# Designing an antibody Fv against precorrin-2 dehydrogenase

The target was precorrin-2 dehydrogenase from Agrilactobacillus, possibly a single domain of it.

Target sequence: MKTYPVALKISGYQVLIVGGGRVALRKVRGLQDTGAHITVVAPVIKAEILPLVQQVEQREFQFRDLLDKDMVFCCTNSLQLNQRIARSANGDQLVNNTSAHEDSNFYNYAVLVEEELNILIGSEGHHIRATKALKEELKAYFQDKRR

Starting Fv: VH: QVQLVQSGAEVKKPGSSVKVSCKASGGTINTHKISWVRQAPGQGLEWMGWISLLYGKTNYAQKFQGRVIITADESSNTAYMELNSLKSEDTAVYYCAKEEDEFDPNKPPGLSEYRVIWGQGTMVTVSS VL: DIVLTQTPLSLPVSLGDQASISCRSSQSLKHGFFPDNLHWYLQKPGQSPKLLIYKASNRASGVPDRFSGSGSGTDFTLKISRVEAEDLGVYFCSQDTRTPPYTFGAGTKLELK

The predicted pose of the binder on its target:
Amino acid sequence: MKTYPVALKISGYQVLIVGGGRVALRKVRGLQDTGAHITVVAPVIKAEILPLVQQVEQREFQFRDLLDKDMVFCCTNSLQLNQRIARSANGDQLVNNTSAHEDSNFYNYAVLVEEELNILIGSEGHHIRATKALKEELKAYFQDKRR
Amino acid sequence: QVQLVQSGAEVKKPGSSVKVSCKASGGTINTHKISWVRQAPGQGLEWMGWISLLYGKTNYAQKFQGRVIITADESSNTAYMELNSLKSEDTAVYYCAKEEDEFDPNKPPGLSEYRVIWGQGTMVTVSS
Amino acid sequence: DIVLTQTPLSLPVSLGDQASISCRSSQSLKHGFFPDNLHWYLQKPGQSPKLLIYKASNRASGVPDRFSGSGSGTDFTLKISRVEAEDLGVYFCSQDTRTPPYTFGAGTKLELK
Repeated sequence: MKTYPVALKISGYQVLIVGGGRVALRKVRGLQDTGAHITVVAPVIKAEILPLVQQVEQREFQFRDLLDKDMVFCCTNSLQLNQRIARSANGDQLVNNTSAHEDSNFYNYAVLVEEELNILIGSEGHHIRATKALKEELKAYFQDKRR
Repeated sequence: QVQLVQSGAEVKKPGSSVKVSCKASGGTINTHKISWVRQAPGQGLEWMGWISLLYGKTNYAQKFQGRVIITADESSNTAYMELNSLKSEDTAVYYCAKEEDEFDPNKPPGLSEYRVIWGQGTMVTVSS
Repeated sequence: DIVLTQTPLSLPVSLGDQASISCRSSQSLKHGFFPDNLHWYLQKPGQSPKLLIYKASNRASGVPDRFSGSGSGTDFTLKISRVEAEDLGVYFCSQDTRTPPYTFGAGTKLELK
């Protein structure tokens, strides 16, 4: 099923990130300056995440953490836990299971900012390496063109 | 096909307690929420609270805080509502209701099919 | 608490008429781009409530096309394009936003003239 690319205004959203590693950090960085309220839940959380979020729960995930969240990223090292979290959400939640695109109802795009424009590159999770490579090629192209 | 079957009608004296049961079949009570709603004769519906075994949490309307205890037993697939210190104004039909609004990765958020399954109701009469 | 005000409280009709019922919320039910958690029920005498419309405008499974819901924020409307005998009863709006408690309108009795 095809997706429809959009830009969402998420100021005031309650965003839950379950996980405290490199994937979680990447998601947290992408959420900066959106006005979202970011909660991170994990037993171990990278130090770089701490200054970037509004609430930190240094413990294991509990299903009550899903209550009243608008957007959920399942970013743990456990495929099974990520699946259980995603499938325990309700129909009013945006869910991204970073380990299984089939359990996600939204995806992030790779973003390249060029002057006042956003260049968005995505494959709905099907061609992640190709998407990353194209982003780097375009980034190099624009840097070279400015010289 | 989830069905909710409630315990039978009860007649109670003021100051006593009542405990109404709500047994699920065709599905589990280990769900997001099971609500209790009452309706006095000729009146509208009044939400009392919910329990979620999934969330490990209960939530009570402030009006009933301190008088209502909502519990559930996963092994018997049954939820319970206990109302203490009964008064004549507690005379009502008491309903349990199970919400079904689960995440569907193939549907936009908020467009998943939402369903509410109601028990048949339990008449509780409080009289001297 | 969010108060839901229904109008009219009594709606006499003839079979085949259009019917329109209003539900006004004391607070906006909007939450970003998500559908408003405003629902419509029909309760017939001696029966449990039956869900007709969920999230403002979505017909529940098995509900005839003559029922439609509309509105957003604070103002919501249920319409019945051609009233049939089985449509008679009391209609309630309800909300179950993330701000407890859940609340209901006082009801609108749809009855024959």

The site comprised the target's helical F63 and R64, an acidic loop at L67–D70, the stretch from S88 to V95, and nearby L8, Y13 and D103–N105. Antibody numbering ran sequentially along each chain. All structures and outcomes came from computation, with nothing measured experimentally.

## CDR-L1 and the heavy-chain loops

The first design replaced F with Y at light position 33, and predicted affinity fell sharply. In this CDR-L1 position, F33 had rested against target L8, Y13 and L94. The variant yielded no reliable binding pose, perhaps because that largely nonpolar patch could not accommodate the added hydroxyl.

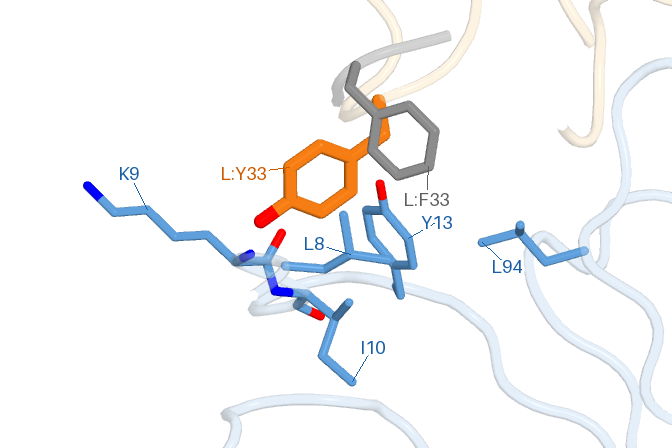
Light F to Y at position 33, overlaid on the earlier pose near target L8, Y13 and L94, with the old side chain gray, the new one orange and target residues blue. These views use one predicted model apiece and draw its polar contacts as dashes; only those that persist from model to model count as bonds in the text.

Pairing Y to N at heavy position 55 with S to W at heavy position 112 greatly underperformed the start in silico. Y55 in CDR-H2 had covered target F63, R64 and L67, while S112 in CDR-H3 had only grazed target G91. The complex could not be modelled with confidence; either losing the ring or adding bulk might have been responsible.

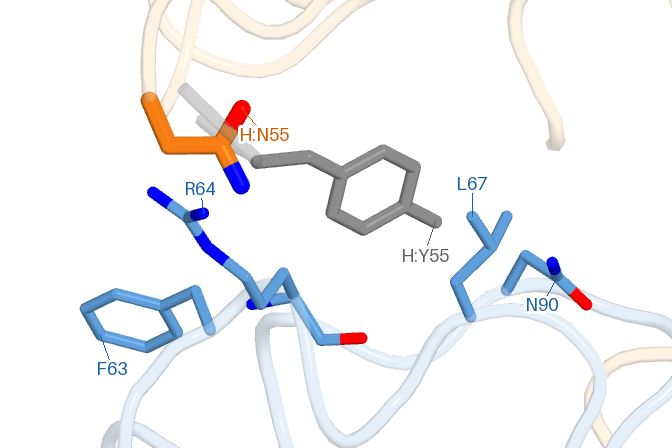
Heavy Y to N at position 55, overlaid on the earlier pose near target F63, R64 and L67.

R to K at heavy position 115 was expected to reduce affinity relative to the start. Neither side chain at this CDR-H3 position touched the target consistently, so the contacts offered no explanation.

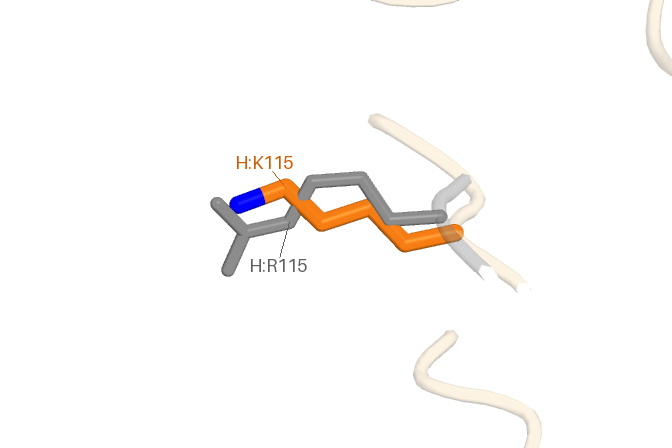
Heavy R to K at position 115, with no target residue close enough to draw.

G to E at heavy position 56, together with E to K at heavy position 102, outperformed the start in silico and became the best design so far. G56 in CDR-H2 had hardly reached target R64, whereas E56 formed a salt bridge with it. Position 102 in CDR-H3 skimmed target A89–G91 before and after, though lysine may have better suited the acidic surroundings.

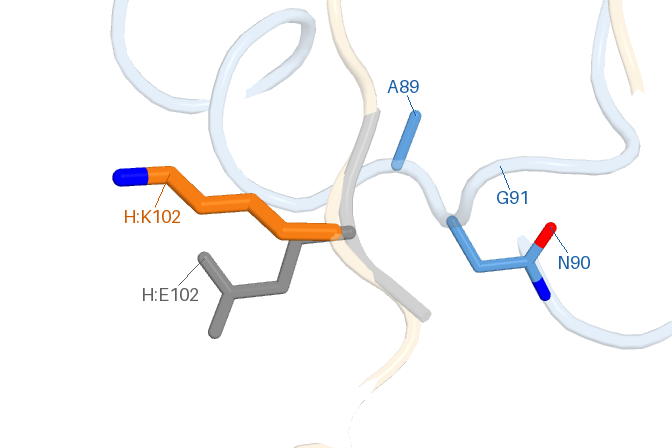
Heavy E to K at position 102, beside target A89, N90 and G91.

## The CDR-H3 loop and its partners

With P to D at heavy position 105 and F to S at light position 34, predicted affinity dropped far below that of the best design so far. Heavy P105 had leaned on target D103, and light F34 on target Y13, D70, D92 and L94. No dependable pose emerged. Placing an acid beside an acid and removing a broad aromatic surface were both plausible causes.

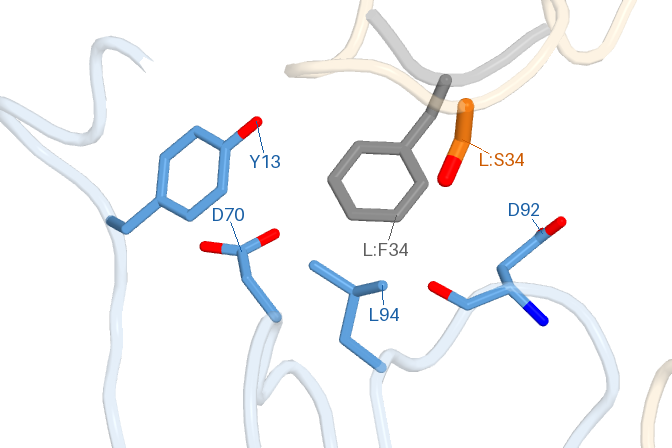
Light F to S at position 34, overlaid on the earlier pose near target Y13, D70, D92 and L94.

K to R at heavy position 57 plus P to I at heavy position 105 was expected to reduce affinity severely. K57 in CDR-H2 had lain against target L67 and P105 against target D103, but the variant's placement was uncertain. Proline's rigidity may have shaped CDR-H3, although it was never replaced alone.

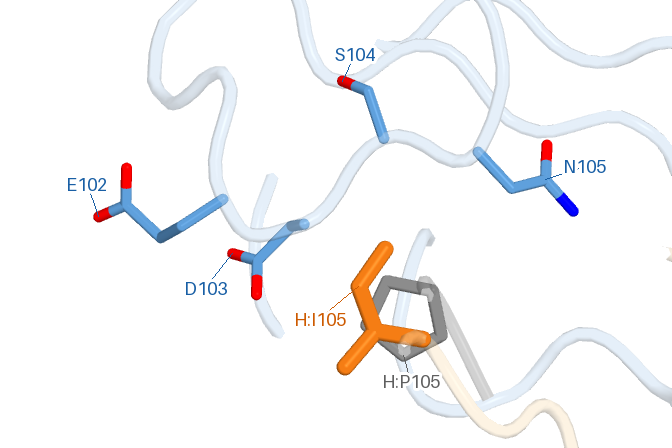
Heavy P to I at position 105, near target E102, D103, S104 and N105.

Reverting K to E at heavy position 102, alongside D to T at light position 96, underperformed the best design so far in silico. Heavy 102 still only skimmed target A89–G91, and light 96 in CDR-L3 made no lasting contact either way. Elsewhere, heavy F103 gained contact with target A86, but heavy H32 and D101 lost hydrogen bonds to the backbone of target S88 and G91, and light H31 stopped packing against target D70. The effect therefore seemed indirect.

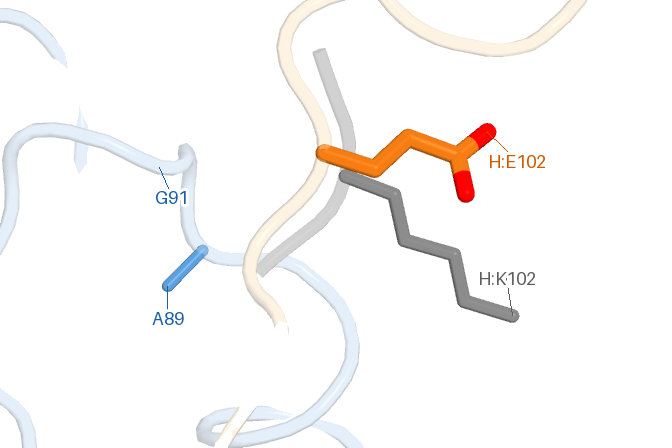
Heavy K to E at position 102, beside target A89 and G91.

Predicted affinity decreased with D to T at heavy position 101 and F to L at heavy position 103. T101 removed a negative charge near target D92 but gave up the hydrogen bonds to target G91. L103 kept the backbone bond to target A89 and touched target V95 and N105, yet lost the ring's packing against target A89, N90, D103 and S104. Heavy H32 also lost its bond to target S88. These losses probably outweighed any relief from repulsion.

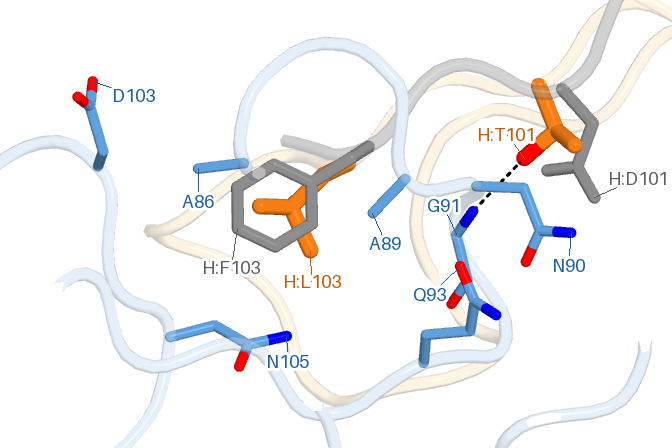
Heavy D to T at position 101 and F to L at position 103, near target A89, N90, G91, D103 and N105.

## Around target R64 and the acidic loops

E to D at heavy position 56 with F to I at light position 33 left predicted affinity about level, and neither was kept. Heavy D56 retained the salt bridge to target R64 and added a hydrogen bond from its backbone. Light I33 still packed against target L8 and L94, and traded packing on target Y13 for a backbone hydrogen bond. An aromatic ring thus appeared dispensable here.

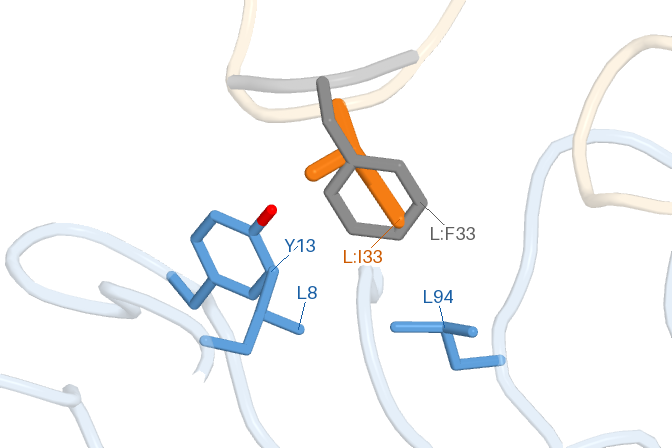
Light F to I at position 33, beside target L8, Y13 and L94.

N to R at light position 37 was expected to enhance affinity and joined the best design so far. In CDR-L1, N37 had scarcely reached target D92. The longer, positive arginine formed a salt bridge with that acid, which light K55 also engaged, and this likely explained the gain.

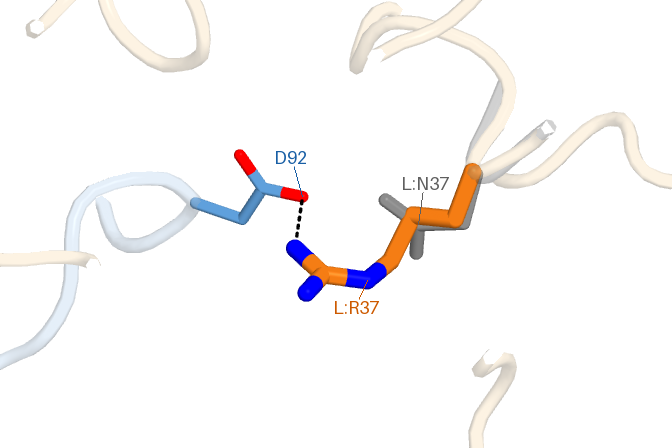
Light N to R at position 37, beside target D92.

Returning E to G at heavy position 56 made little difference in silico, so E56 stayed. The salt bridge to target R64 gave way to a hydrogen bond from the glycine backbone. The bridge evidently was not essential, hinting that heavy K102 had contributed more to their earlier joint gain.

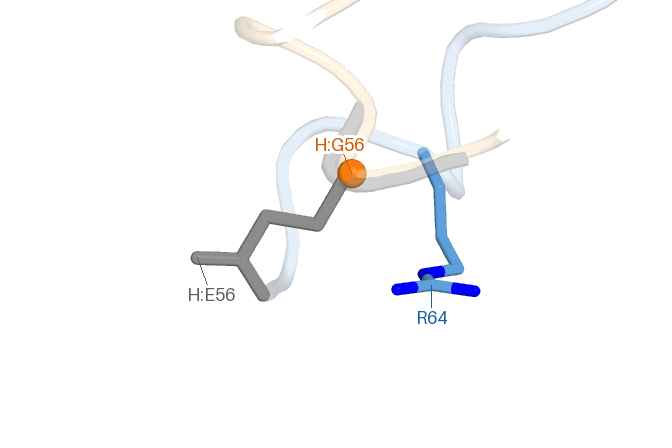
Heavy E to G at position 56, beside target R64.

K to R at heavy position 57 combined with R to K at light position 98 lowered predicted affinity. Heavy R57 gave up contact with target L67 and brought its positive charge near target R64. In CDR-L3, light K98 kept the packing and hydrogen bond with target D68 and the salt bridge to target D70, but lost the salt bridge to D68. Repulsion, the loss of arginine's broad charged group, or both could have been responsible.

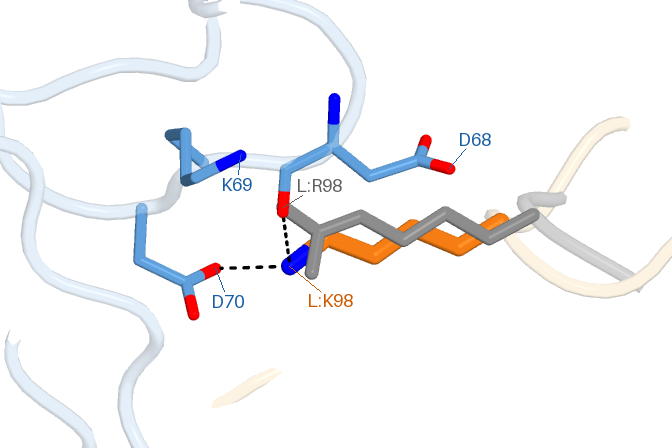
Light R to K at position 98, beside target D68, K69 and D70.

## Aromatic and aliphatic side chains across the interface

Y to F at heavy position 114 performed much like the best design so far in silico and was not retained. Neither ring at this CDR-H3 position engaged the target steadily, consistent with the hydroxyl mattering little.

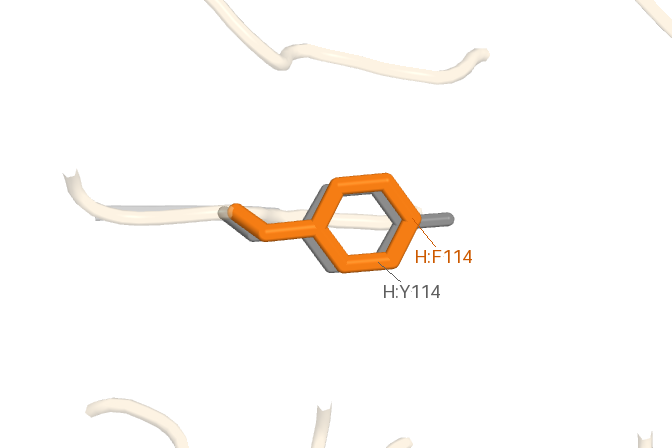
Heavy Y to F at position 114, with no target residue within drawing range.

With K to L at heavy position 57 and F to I at light position 33, predicted affinity increased, and both were carried forward. Heavy L57 packed against target R64 where lysine had touched target L67, and heavy E56 exchanged its salt bridge to R64 for a backbone hydrogen bond. Light I33 kept target L94, lost packing on target L8 and Y13, and bonded to Y13 through its backbone. Since I33 had appeared in a neutral pair, removing positive charge near R64 was a plausible cause, though never isolated.

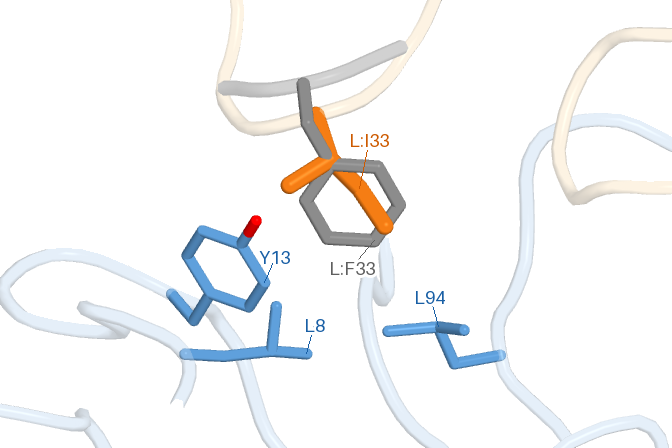
Light F to I at position 33, near target L8, Y13 and L94.

F to Y at light position 34 was expected to leave affinity essentially unchanged, and F34 remained. Tyrosine preserved packing against target D70, D92 and Q93, lost it against target L94, and hydrogen-bonded to the backbone of D70 and L94. The gains and losses may have balanced.

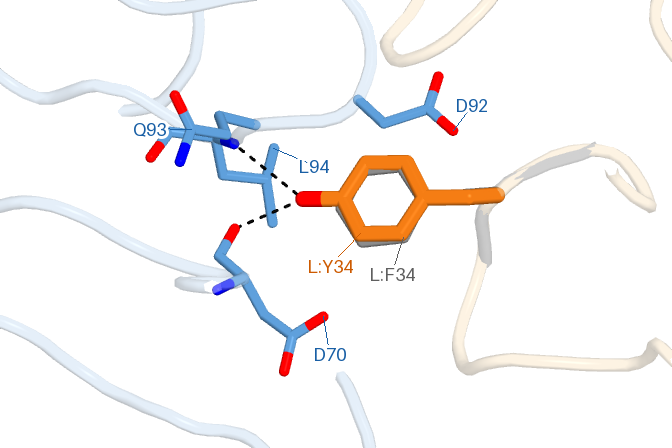
Light F to Y at position 34, among target D70, D92, Q93 and L94.

L to I at heavy position 54 roughly matched the best design so far in silico and was not adopted. L54 in CDR-H2 had nestled against target F63 and S88, which isoleucine only brushed. Heavy Y55 also lost its packing on target F63 and its backbone bond to target R64. The contacts did not explain why this cost so little.

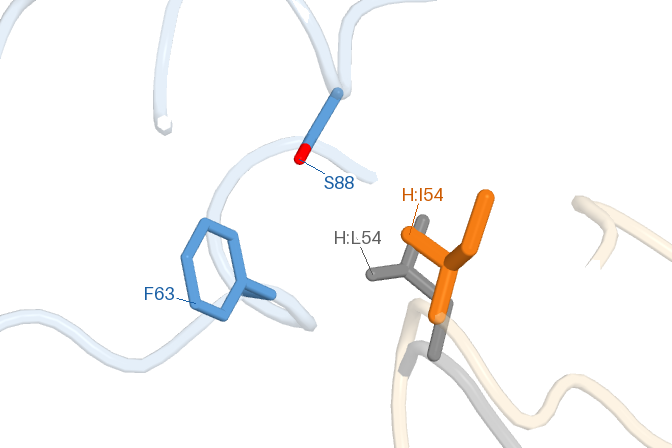
Heavy L to I at position 54, beside target F63 and S88.

## The assembled interface

The best design overall carried heavy E56, L57 and K102 with light I33 and R37. It far outperformed the start in silico, and its interface was modelled with confidence.

Final Fv: VH: QVQLVQSGAEVKKPGSSVKVSCKASGGTINTHKISWVRQAPGQGLEWMGWISLLYELTNYAQKFQGRVIITADESSNTAYMELNSLKSEDTAVYYCAKEEDKFDPNKPPGLSEYRVIWGQGTMVTVSS VL: DIVLTQTPLSLPVSLGDQASISCRSSQSLKHGIFPDRLHWYLQKPGQSPKLLIYKASNRASGVPDRFSGSGSGTDFTLKISRVEAEDLGVYFCSQDTRTPPYTFGAGTKLELK

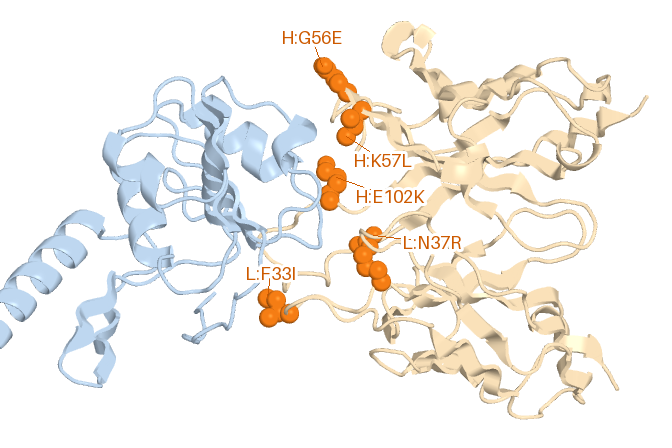
The final complex, with the target pale blue, the binder pale orange and side chains differing from the start as orange spheres.

The predictions favored positive side chains facing the target's acids: light R37 and K55 at target D92, and light R98 at target D68 and D70. Near target R64 they favored uncharged heavy L57, while heavy 56 tolerated E, D or G. Light 33 suited a nonpolar F or I, and light 34 accepted F or Y.

Heavy Y55 covered target F63, R64 and L67, while heavy D101, F103 and P105 held CDR-H3 along target A89–G91 and D103–N105. The predictions favored preserving these and heavy K102, though that evidence came from paired replacements, as did the case against heavy R57 and light S34. The clearest single replacements to avoid were tyrosine at light 33 and lysine at heavy 115.